Designing an antibody Fv against a bacterial HNH endonuclease

This site on the HNH endonuclease posed a problem of mixed chemistry. A helix rich in arginine also carried a tryptophan, and the adjoining loops held an aspartate and small alanines, so a binder had to accommodate both signs of charge beside nonpolar surface. All structures and binding effects described here were computed, and none was measured.

Target sequence: MEAALQRRVWRRADGRCEYCHLPQAGSQAAFEIDHIVARHHHGRTVPGNLALSCAVCNGYKGPNLTGRDPRSGKITPLFHPRRHKWSYHFRYEGGTRIGRTVIGRTTVGVLRINHP

Starting Fv: VH: EVQLVQSGAEVKKPGASVKVSCKASGYTIQYDFSYWVRQAPGQGLEWIGEIFPVLNSINFNEKFKSRATLTVDTSTSTAYLELSSLRSEDTAVYYCARTDAKSYWGQGTLVTVSS VL: DIQMTQSPSSLSASVGDRVTITCKASQNVDDDVAWFQQKPGKAPKGLIYSATTLQSGVPSRFSGSGSGTDFTLTISSLQPEDFATYYCQQQLSVPETFGQGTKVEIK

Co-folded model of the target and the binder:
Amino acid sequence: MEAALQRRVWRRADGRCEYCHLPQAGSQAAFEIDHIVARHHHGRTVPGNLALSCAVCNGYKGPNLTGRDPRSGKITPLFHPRRHKWSYHFRYEGGTRIGRTVIGRTTVGVLRINHP
Amino acid sequence: EVQLVQSGAEVKKPGASVKVSCKASGYTIQYDFSYWVRQAPGQGLEWIGEIFPVLNSINFNEKFKSRATLTVDTSTSTAYLELSSLRSEDTAVYYCARTDAKSYWGQGTLVTVSS
Amino acid sequence: DIQMTQSPSSLSASVGDRVTITCKASQNVDDDVAWFQQKPGKAPKGLIYSATTLQSGVPSRFSGSGSGTDFTLTISSLQPEDFATYYCQQQLSVPETFGQGTKVEIK
Repeated sequence: MEAALQRRVWRRADGRCEYCHLPQAGSQAAFEIDHIVARHHHGRTVPGNLALSCAVCNGYKGPNLTGRDPRSGKITPLFHPRRHKWSYHFRYEGGTRIGRTVIGRTTVGVLRINHP
Repeated sequence: EVQLVQSGAEVKKPGASVKVSCKASGYTIQYDFSYWVRQAPGQGLEWIGEIFPVLNSINFNEKFKSRATLTVDTSTSTAYLELSSLRSEDTAVYYCARTDAKSYWGQGTLVTVSS
Repeated sequence: DIQMTQSPSSLSASVGDRVTITCKASQNVDDDVAWFQQKPGKAPKGLIYSATTLQSGVPSRFSGSGSGTDFTLTISSLQPEDFATYYCQQQLSVPETFGQGTKVEIK
């Protein structure tokens, strides 16, 4: 991955995980650049398919693009950092991230965003 | 708490060099951009350059590239800007800043260049 | 280098007014635009990043809009503490250029 593209992804993320909004400053390890659509699913290495991710979100997301909404049981797309607005799908309650929509709830569940 | 504390004001003659320090506390400096901005009296903000240890990268505004040096000492959590061949138009307040969810800035360092 | 042109350079307004400040990029910067507030003798304070996202702790009367080349900062109901100078900045590519600033003064 070209240095300019890596810089763009890191700088655009403004110091946080783009899935759960965990600050990089609160972590002992560097976050990782995630392909939103995994490469083995033919995801391209372009700004529109890249996000900065903490290790937890990256690990639990894996190659998944969907999950099951815990409330309705419906198969639902995961939050997409390039296409969706975080504040539309999530809110804070203290330090807890609450899913506001089917996408938000599904993403919190699949990525285990609130697990210790 | 994240804090950026800069070194004190400096008075320099044309042709000299200045080295401004920016000590970070409350976070790990090696995982973030350290960037420098200056503001001449009565003027707007001017981006000087950045250092990002994760990528081993340093980038400059072309205006400063031949005269500026950026370093980070991770053992002391301190970033440095050195600007050489000073001119009167380099008189400004120099800020260090870093990226974060809240965008942290140092208090500023006044550098006065006068003959 | 990407040029950021703010308009207006200054404005006079009263408490309670709706204030709109615009910023135009010389080329596409996607949504990689931030807005800052600066009071005299102080370091800048971040208000908005990614064109539309409010920084934590910033009052909801501040909002940002736009993408590509045209961006707007809006203060829906100006308060006494909002009299300051405002800057946009593109964060897409180095150098991360600032607009020239917009001074908001009391009428």

Numbering runs sequentially along each chain. Antibody residues are marked heavy-chain or light-chain, and the residues they contact belong to the target. Each mutant was built on, and compared with, the working design, the best one up to that point.

1. Light-chain D30->V and V94->Q were made together. D30 had formed a salt bridge with target R8, and V94 had rested against R7. The prediction was that the pair greatly weakened binding. The mutant could not be placed reliably on the target. Losing an acid beside the basic helix may have hurt, but neither swap was tested alone.

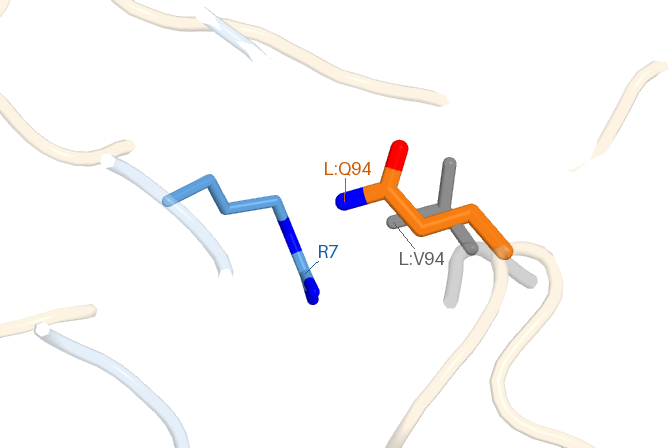
Light-chain V94->Q overlaid on the earlier pose near target R7, with the old side chain gray, the new one orange and target residues blue. Dashes in these pictures mark polar contacts in a single prediction; some don't hold up in repeat predictions, and the text doesn't count them.

2. Heavy-chain R98->Y changed a CDR-H3 residue that had no consistent contact with the target. With this swap, the Fv was expected to bind far less tightly. No dependable binding pose emerged. The contacts did not explain this, though the arginine may have supported the shape of its loop.

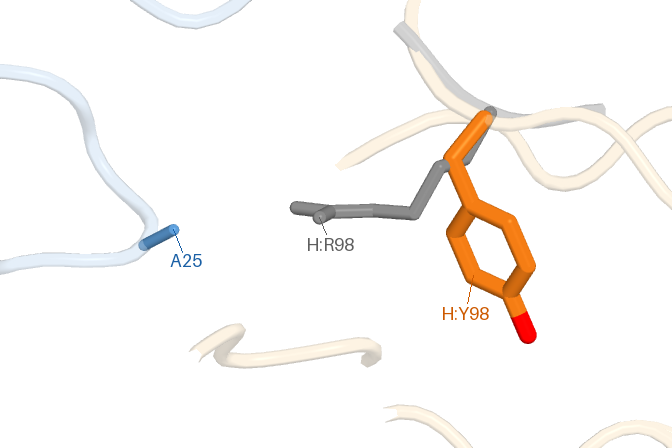
Heavy-chain R98->Y, with target A25.

3. Light-chain Y49->H replaced a framework tyrosine that lay against target D14 and R16 and hydrogen-bonded to R16. The mutant was predicted to keep about the same affinity, and it was not adopted. The histidine made no lasting contact, and heavy-chain A101 lost its backbone bond to D14. Heavy-chain T99 gained a hydrogen bond to R11, so small rearrangements may have offset the losses.

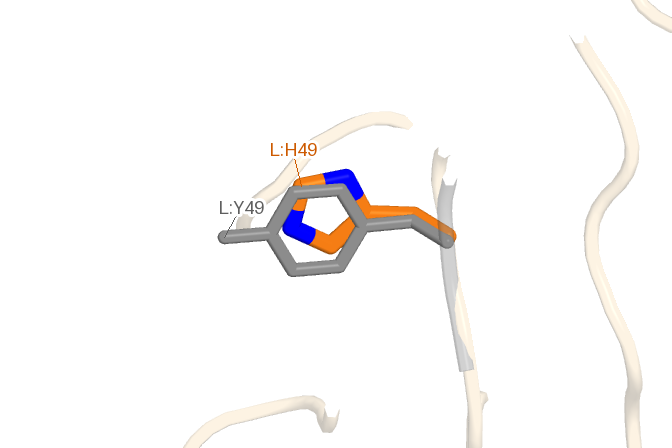
Light-chain Y49->H, with the old binder overlaid on the new pose and no target residue near enough to draw.

4. Heavy-chain V54->F enlarged a CDR-H2 residue that sat against target W10. Modelling indicated that the swap strengthened binding, and it entered the working design. The phenylalanine touched both W10 and A30, while heavy-chain L55 shifted from R7 to W10 and light-chain V94 left R7. The ring probably covered nonpolar surface beyond the reach of valine.

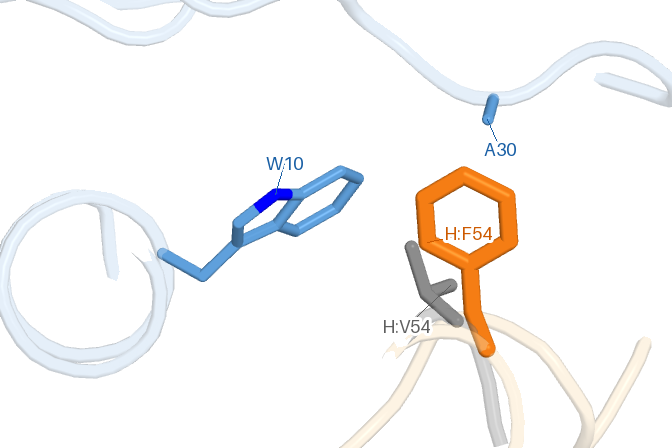
Heavy-chain V54->F, with target W10 and A30.

5. Heavy-chain T28->I and Y31->I were combined in CDR-H1. T28 had only grazed target A25 and Q28, whereas Y31 had lain against Q24, A29 and A30. With both swaps, the Fv was expected to bind much less tightly, and its position on the target became uncertain. Isoleucine lacks tyrosine's reach and hydroxyl, a plausible cost, although the effects of the two swaps could not be separated.

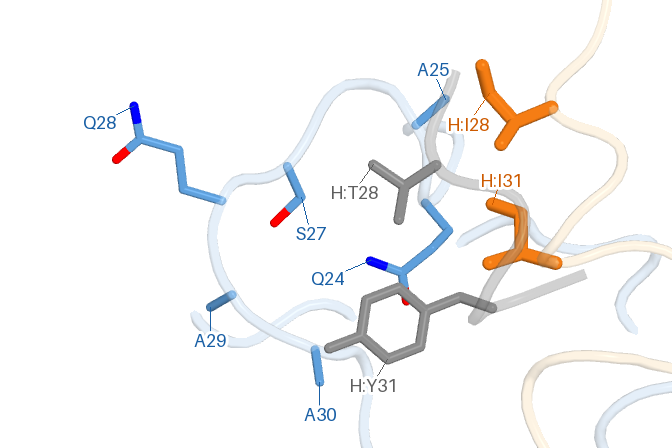
Heavy-chain Y31->I and T28->I, with target Q24, A25 and S27 through A30.

6. Heavy-chain E50->V and T99->N altered a salt bridge partner of target R7 and a hydrogen bond partner of R11, respectively. The mutant was predicted to lose a great deal of affinity. It had no trustworthy pose. Valine could not balance the charge of R7, which may have mattered, but the asparagine could also have contributed.

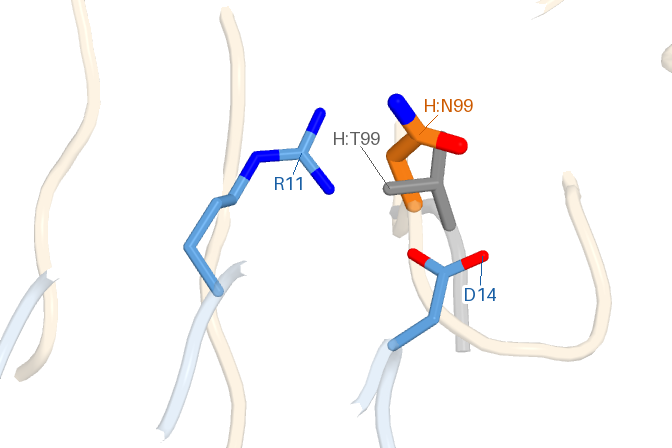
Heavy-chain T99->N overlaid on the earlier pose, with target R11 and D14.

7. Heavy-chain R98->I replaced an arginine that now just brushed target A25. The prediction was that this weakened binding. The isoleucine found no regular partner on the target. As with tyrosine, the loss suggested a role for arginine's charge or shape that its direct contacts did not reveal.

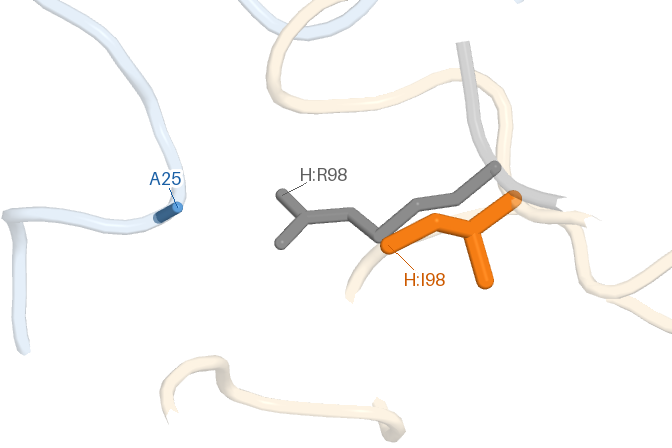
Heavy-chain R98->I, with target A25.

8. Heavy-chain D100->N removed a negative charge from a CDR-H3 residue lying against target G15. With this swap, the Fv was expected to bind more tightly, and the mutant became the working design. N100 rested on D14, the backbones of heavy-chain T99 and N100 hydrogen-bonded to R11, and heavy-chain R98 formed a salt bridge with D14. The aspartate had probably been repelled by D14, and a neutral residue let the loop settle closer.

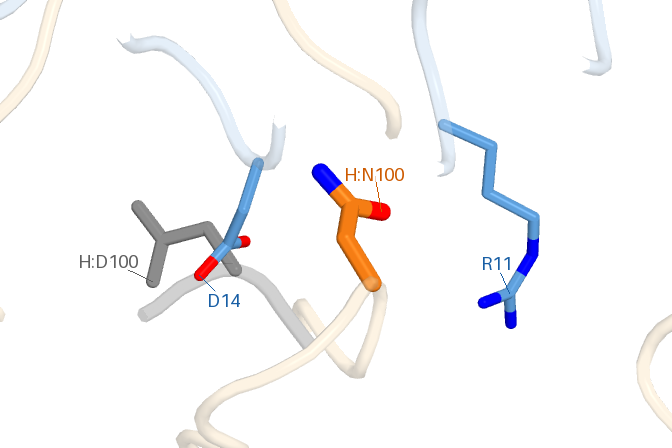
Heavy-chain D100->N, with the old binder overlaid on the new pose beside target R11 and D14.

9. Heavy-chain F33->E put an acid in place of a ring that lay against target R7, W10 and R11. The mutant was predicted to suffer a large loss of affinity. The glutamate did form salt bridges with R7 and R11, but the W10 contact disappeared, and heavy-chain Y35 and T99 lost their bonds to R11. Charge pairing apparently could not replace a ring fitted against the tryptophan and the arginine stems.

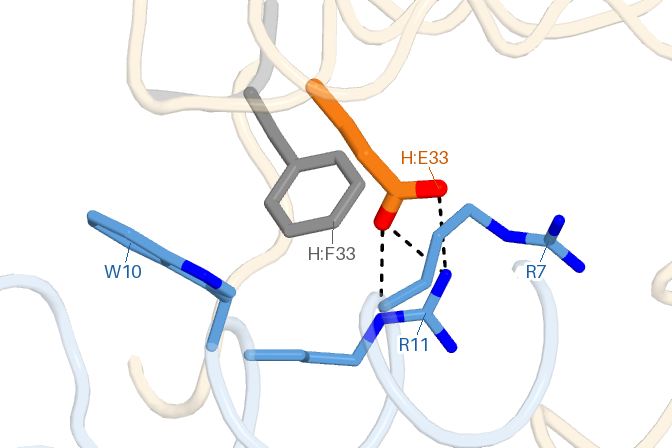
Heavy-chain F33->E, with target R7, W10 and R11.

10. Heavy-chain F33->W offered a larger ring to the same target residues, R7, W10 and R11. Modelling indicated that the swap weakened binding. The tryptophan touched only R7, and the backbone of heavy-chain A101 lost its bond to D14. The position seemed to require phenylalanine's size as well as its aromatic character.

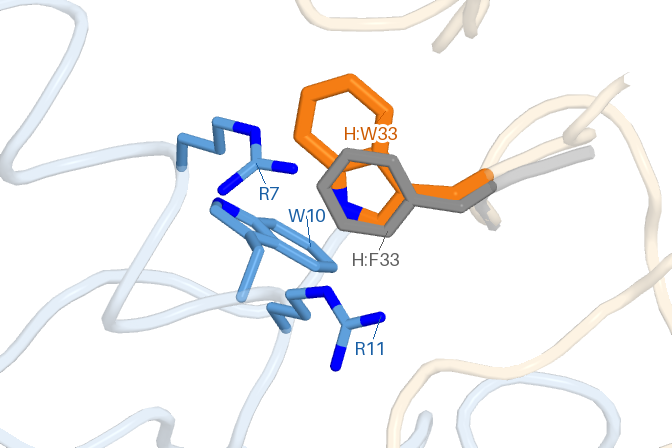
Heavy-chain F33->W, with target R7, W10 and R11.

11. Heavy-chain R98->Q was paired with light-chain D32->Y. R98 had bonded to both the side chain and backbone of target D14, and D32 had formed a salt bridge with R8. With these swaps, the Fv was expected to bind less tightly. The glutamine made no persistent contact, and the tyrosine lay against R12. Either lost charge pair could have been responsible.

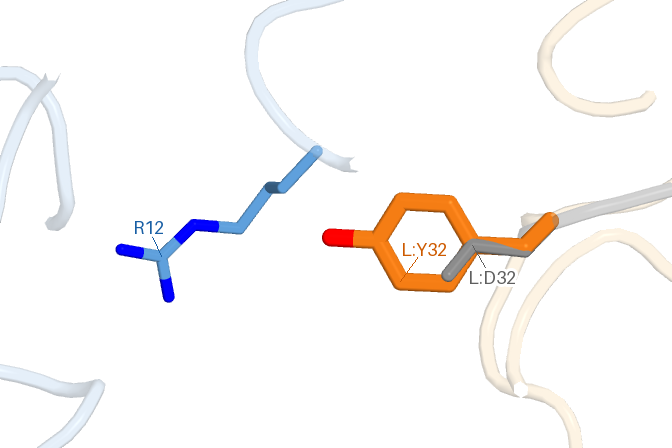
Light-chain D32->Y, with the old binder overlaid on the new pose beside target R12.

12. Heavy-chain Y31->R was combined with F54->V, a return to the starting residue. Y31 had touched target Q24 and A30, and F54 had touched W10 and A30. The mutant was predicted to hold roughly the same affinity, and the working design stayed as it was. R31 lay along Q24 and hydrogen-bonded to the backbones of Q24 and S27, while V54 reached only W10. The new bonds may have compensated for the smaller side chain at 54, though arginine was never tried alone.

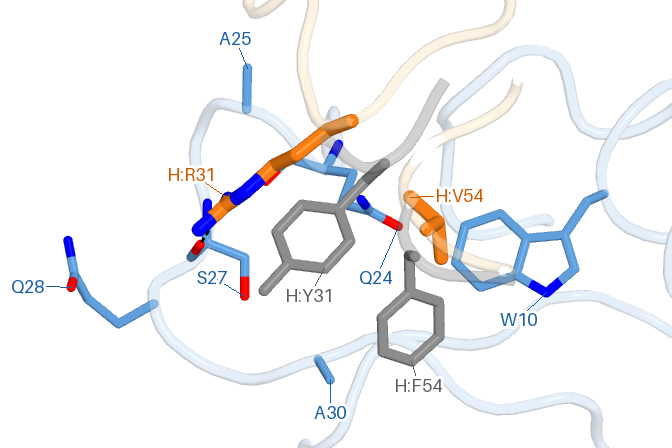
Heavy-chain Y31->R and F54->V, with target W10, Q24, S27 and A30 among the residues drawn.

13. Heavy-chain T28->F enlarged a residue in marginal contact with target A25. The prediction was that the swap weakened binding. The ring settled against A25, but the salt bridges from heavy-chain R98 to D14 and light-chain D32 to R8 were lost. Bulk at this edge may have nudged the Fv away from more useful contacts.

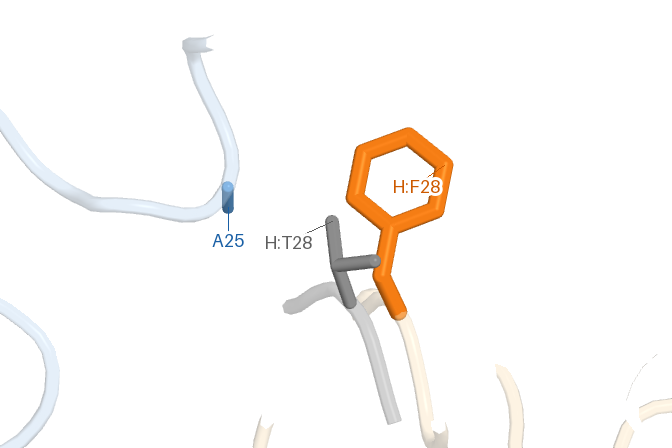
Heavy-chain T28->F, with target A25.

14. Heavy-chain N100->S shortened a residue that rested on target D14 and bonded to R11 through its backbone. With serine, the Fv was expected to bind about as tightly, and asparagine was retained. The backbone bond survived while the D14 contact was lost. This supported the idea that the earlier gain came mainly from removing a negative charge.

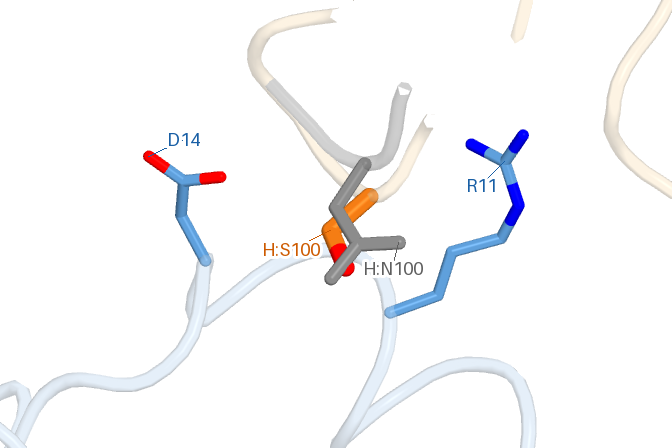
Heavy-chain N100->S, with target R11 and D14.

15. Heavy-chain F54->W and A101->R were made together. F54 had lain against target W10 and A30, and A101 had touched D14 and bonded to it through its backbone. The mutant was predicted to gain affinity, and both swaps were kept. W54 contacted A30 but not W10. R101 preserved the D14 contacts, extended along R12 and hydrogen-bonded to its backbone. That added reach may have helped, but neither swap could be credited alone.

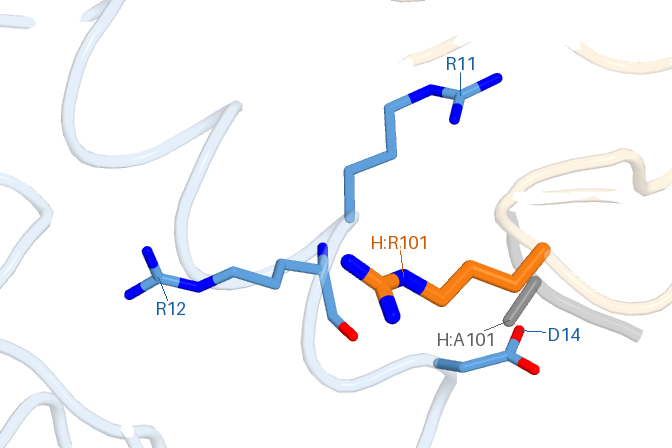
Heavy-chain A101->R, with target R11, R12 and D14.

This last mutant was the best design overall. It differed from the start by heavy-chain V54->W, D100->N and A101->R, had a confidently modelled interface, and was predicted to bind far more tightly.

Final Fv: VH: EVQLVQSGAEVKKPGASVKVSCKASGYTIQYDFSYWVRQAPGQGLEWIGEIFPWLNSINFNEKFKSRATLTVDTSTSTAYLELSSLRSEDTAVYYCARTNRKSYWGQGTLVTVSS VL: DIQMTQSPSSLSASVGDRVTITCKASQNVDDDVAWFQQKPGKAPKGLIYSATTLQSGVPSRFSGSGSGTDFTLTISSLQPEDFATYYCQQQLSVPETFGQGTKVEIK

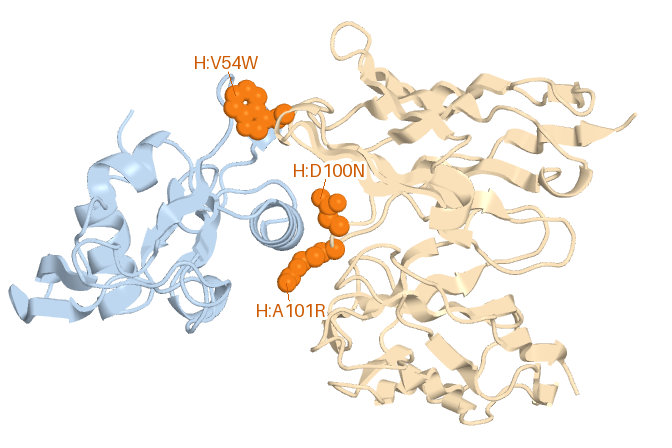
The final complex, with the target pale blue, the binder pale orange and the side chains changed from the start as orange spheres.

For this target, the predictions favored acids facing the helix arginines: heavy-chain E50 at R7, light-chain D30 at R8, and light-chain E96 at R7 and R11. They favored phenylalanine at heavy-chain 33, against R7, W10 and R11, and an aromatic residue at heavy-chain 54 reaching A30, with heavy-chain F52 and L55 covering W10. At heavy-chain 31, tyrosine or possibly arginine suited the Q24 region.

Around target D14, the preferred charge was reversed. The predictions favored arginine at heavy-chain 98, a neutral polar residue at 100 and, less certainly, arginine at 101, with the CDR-H3 backbone bonding to R11 and D14. They argued against an acid at heavy-chain 100, glutamate or tryptophan at 33, bulk at 28 and replacement of R98. Every mutant that removed an acid paired with R7 or R8 was also predicted to bind worse, although each carried a second swap.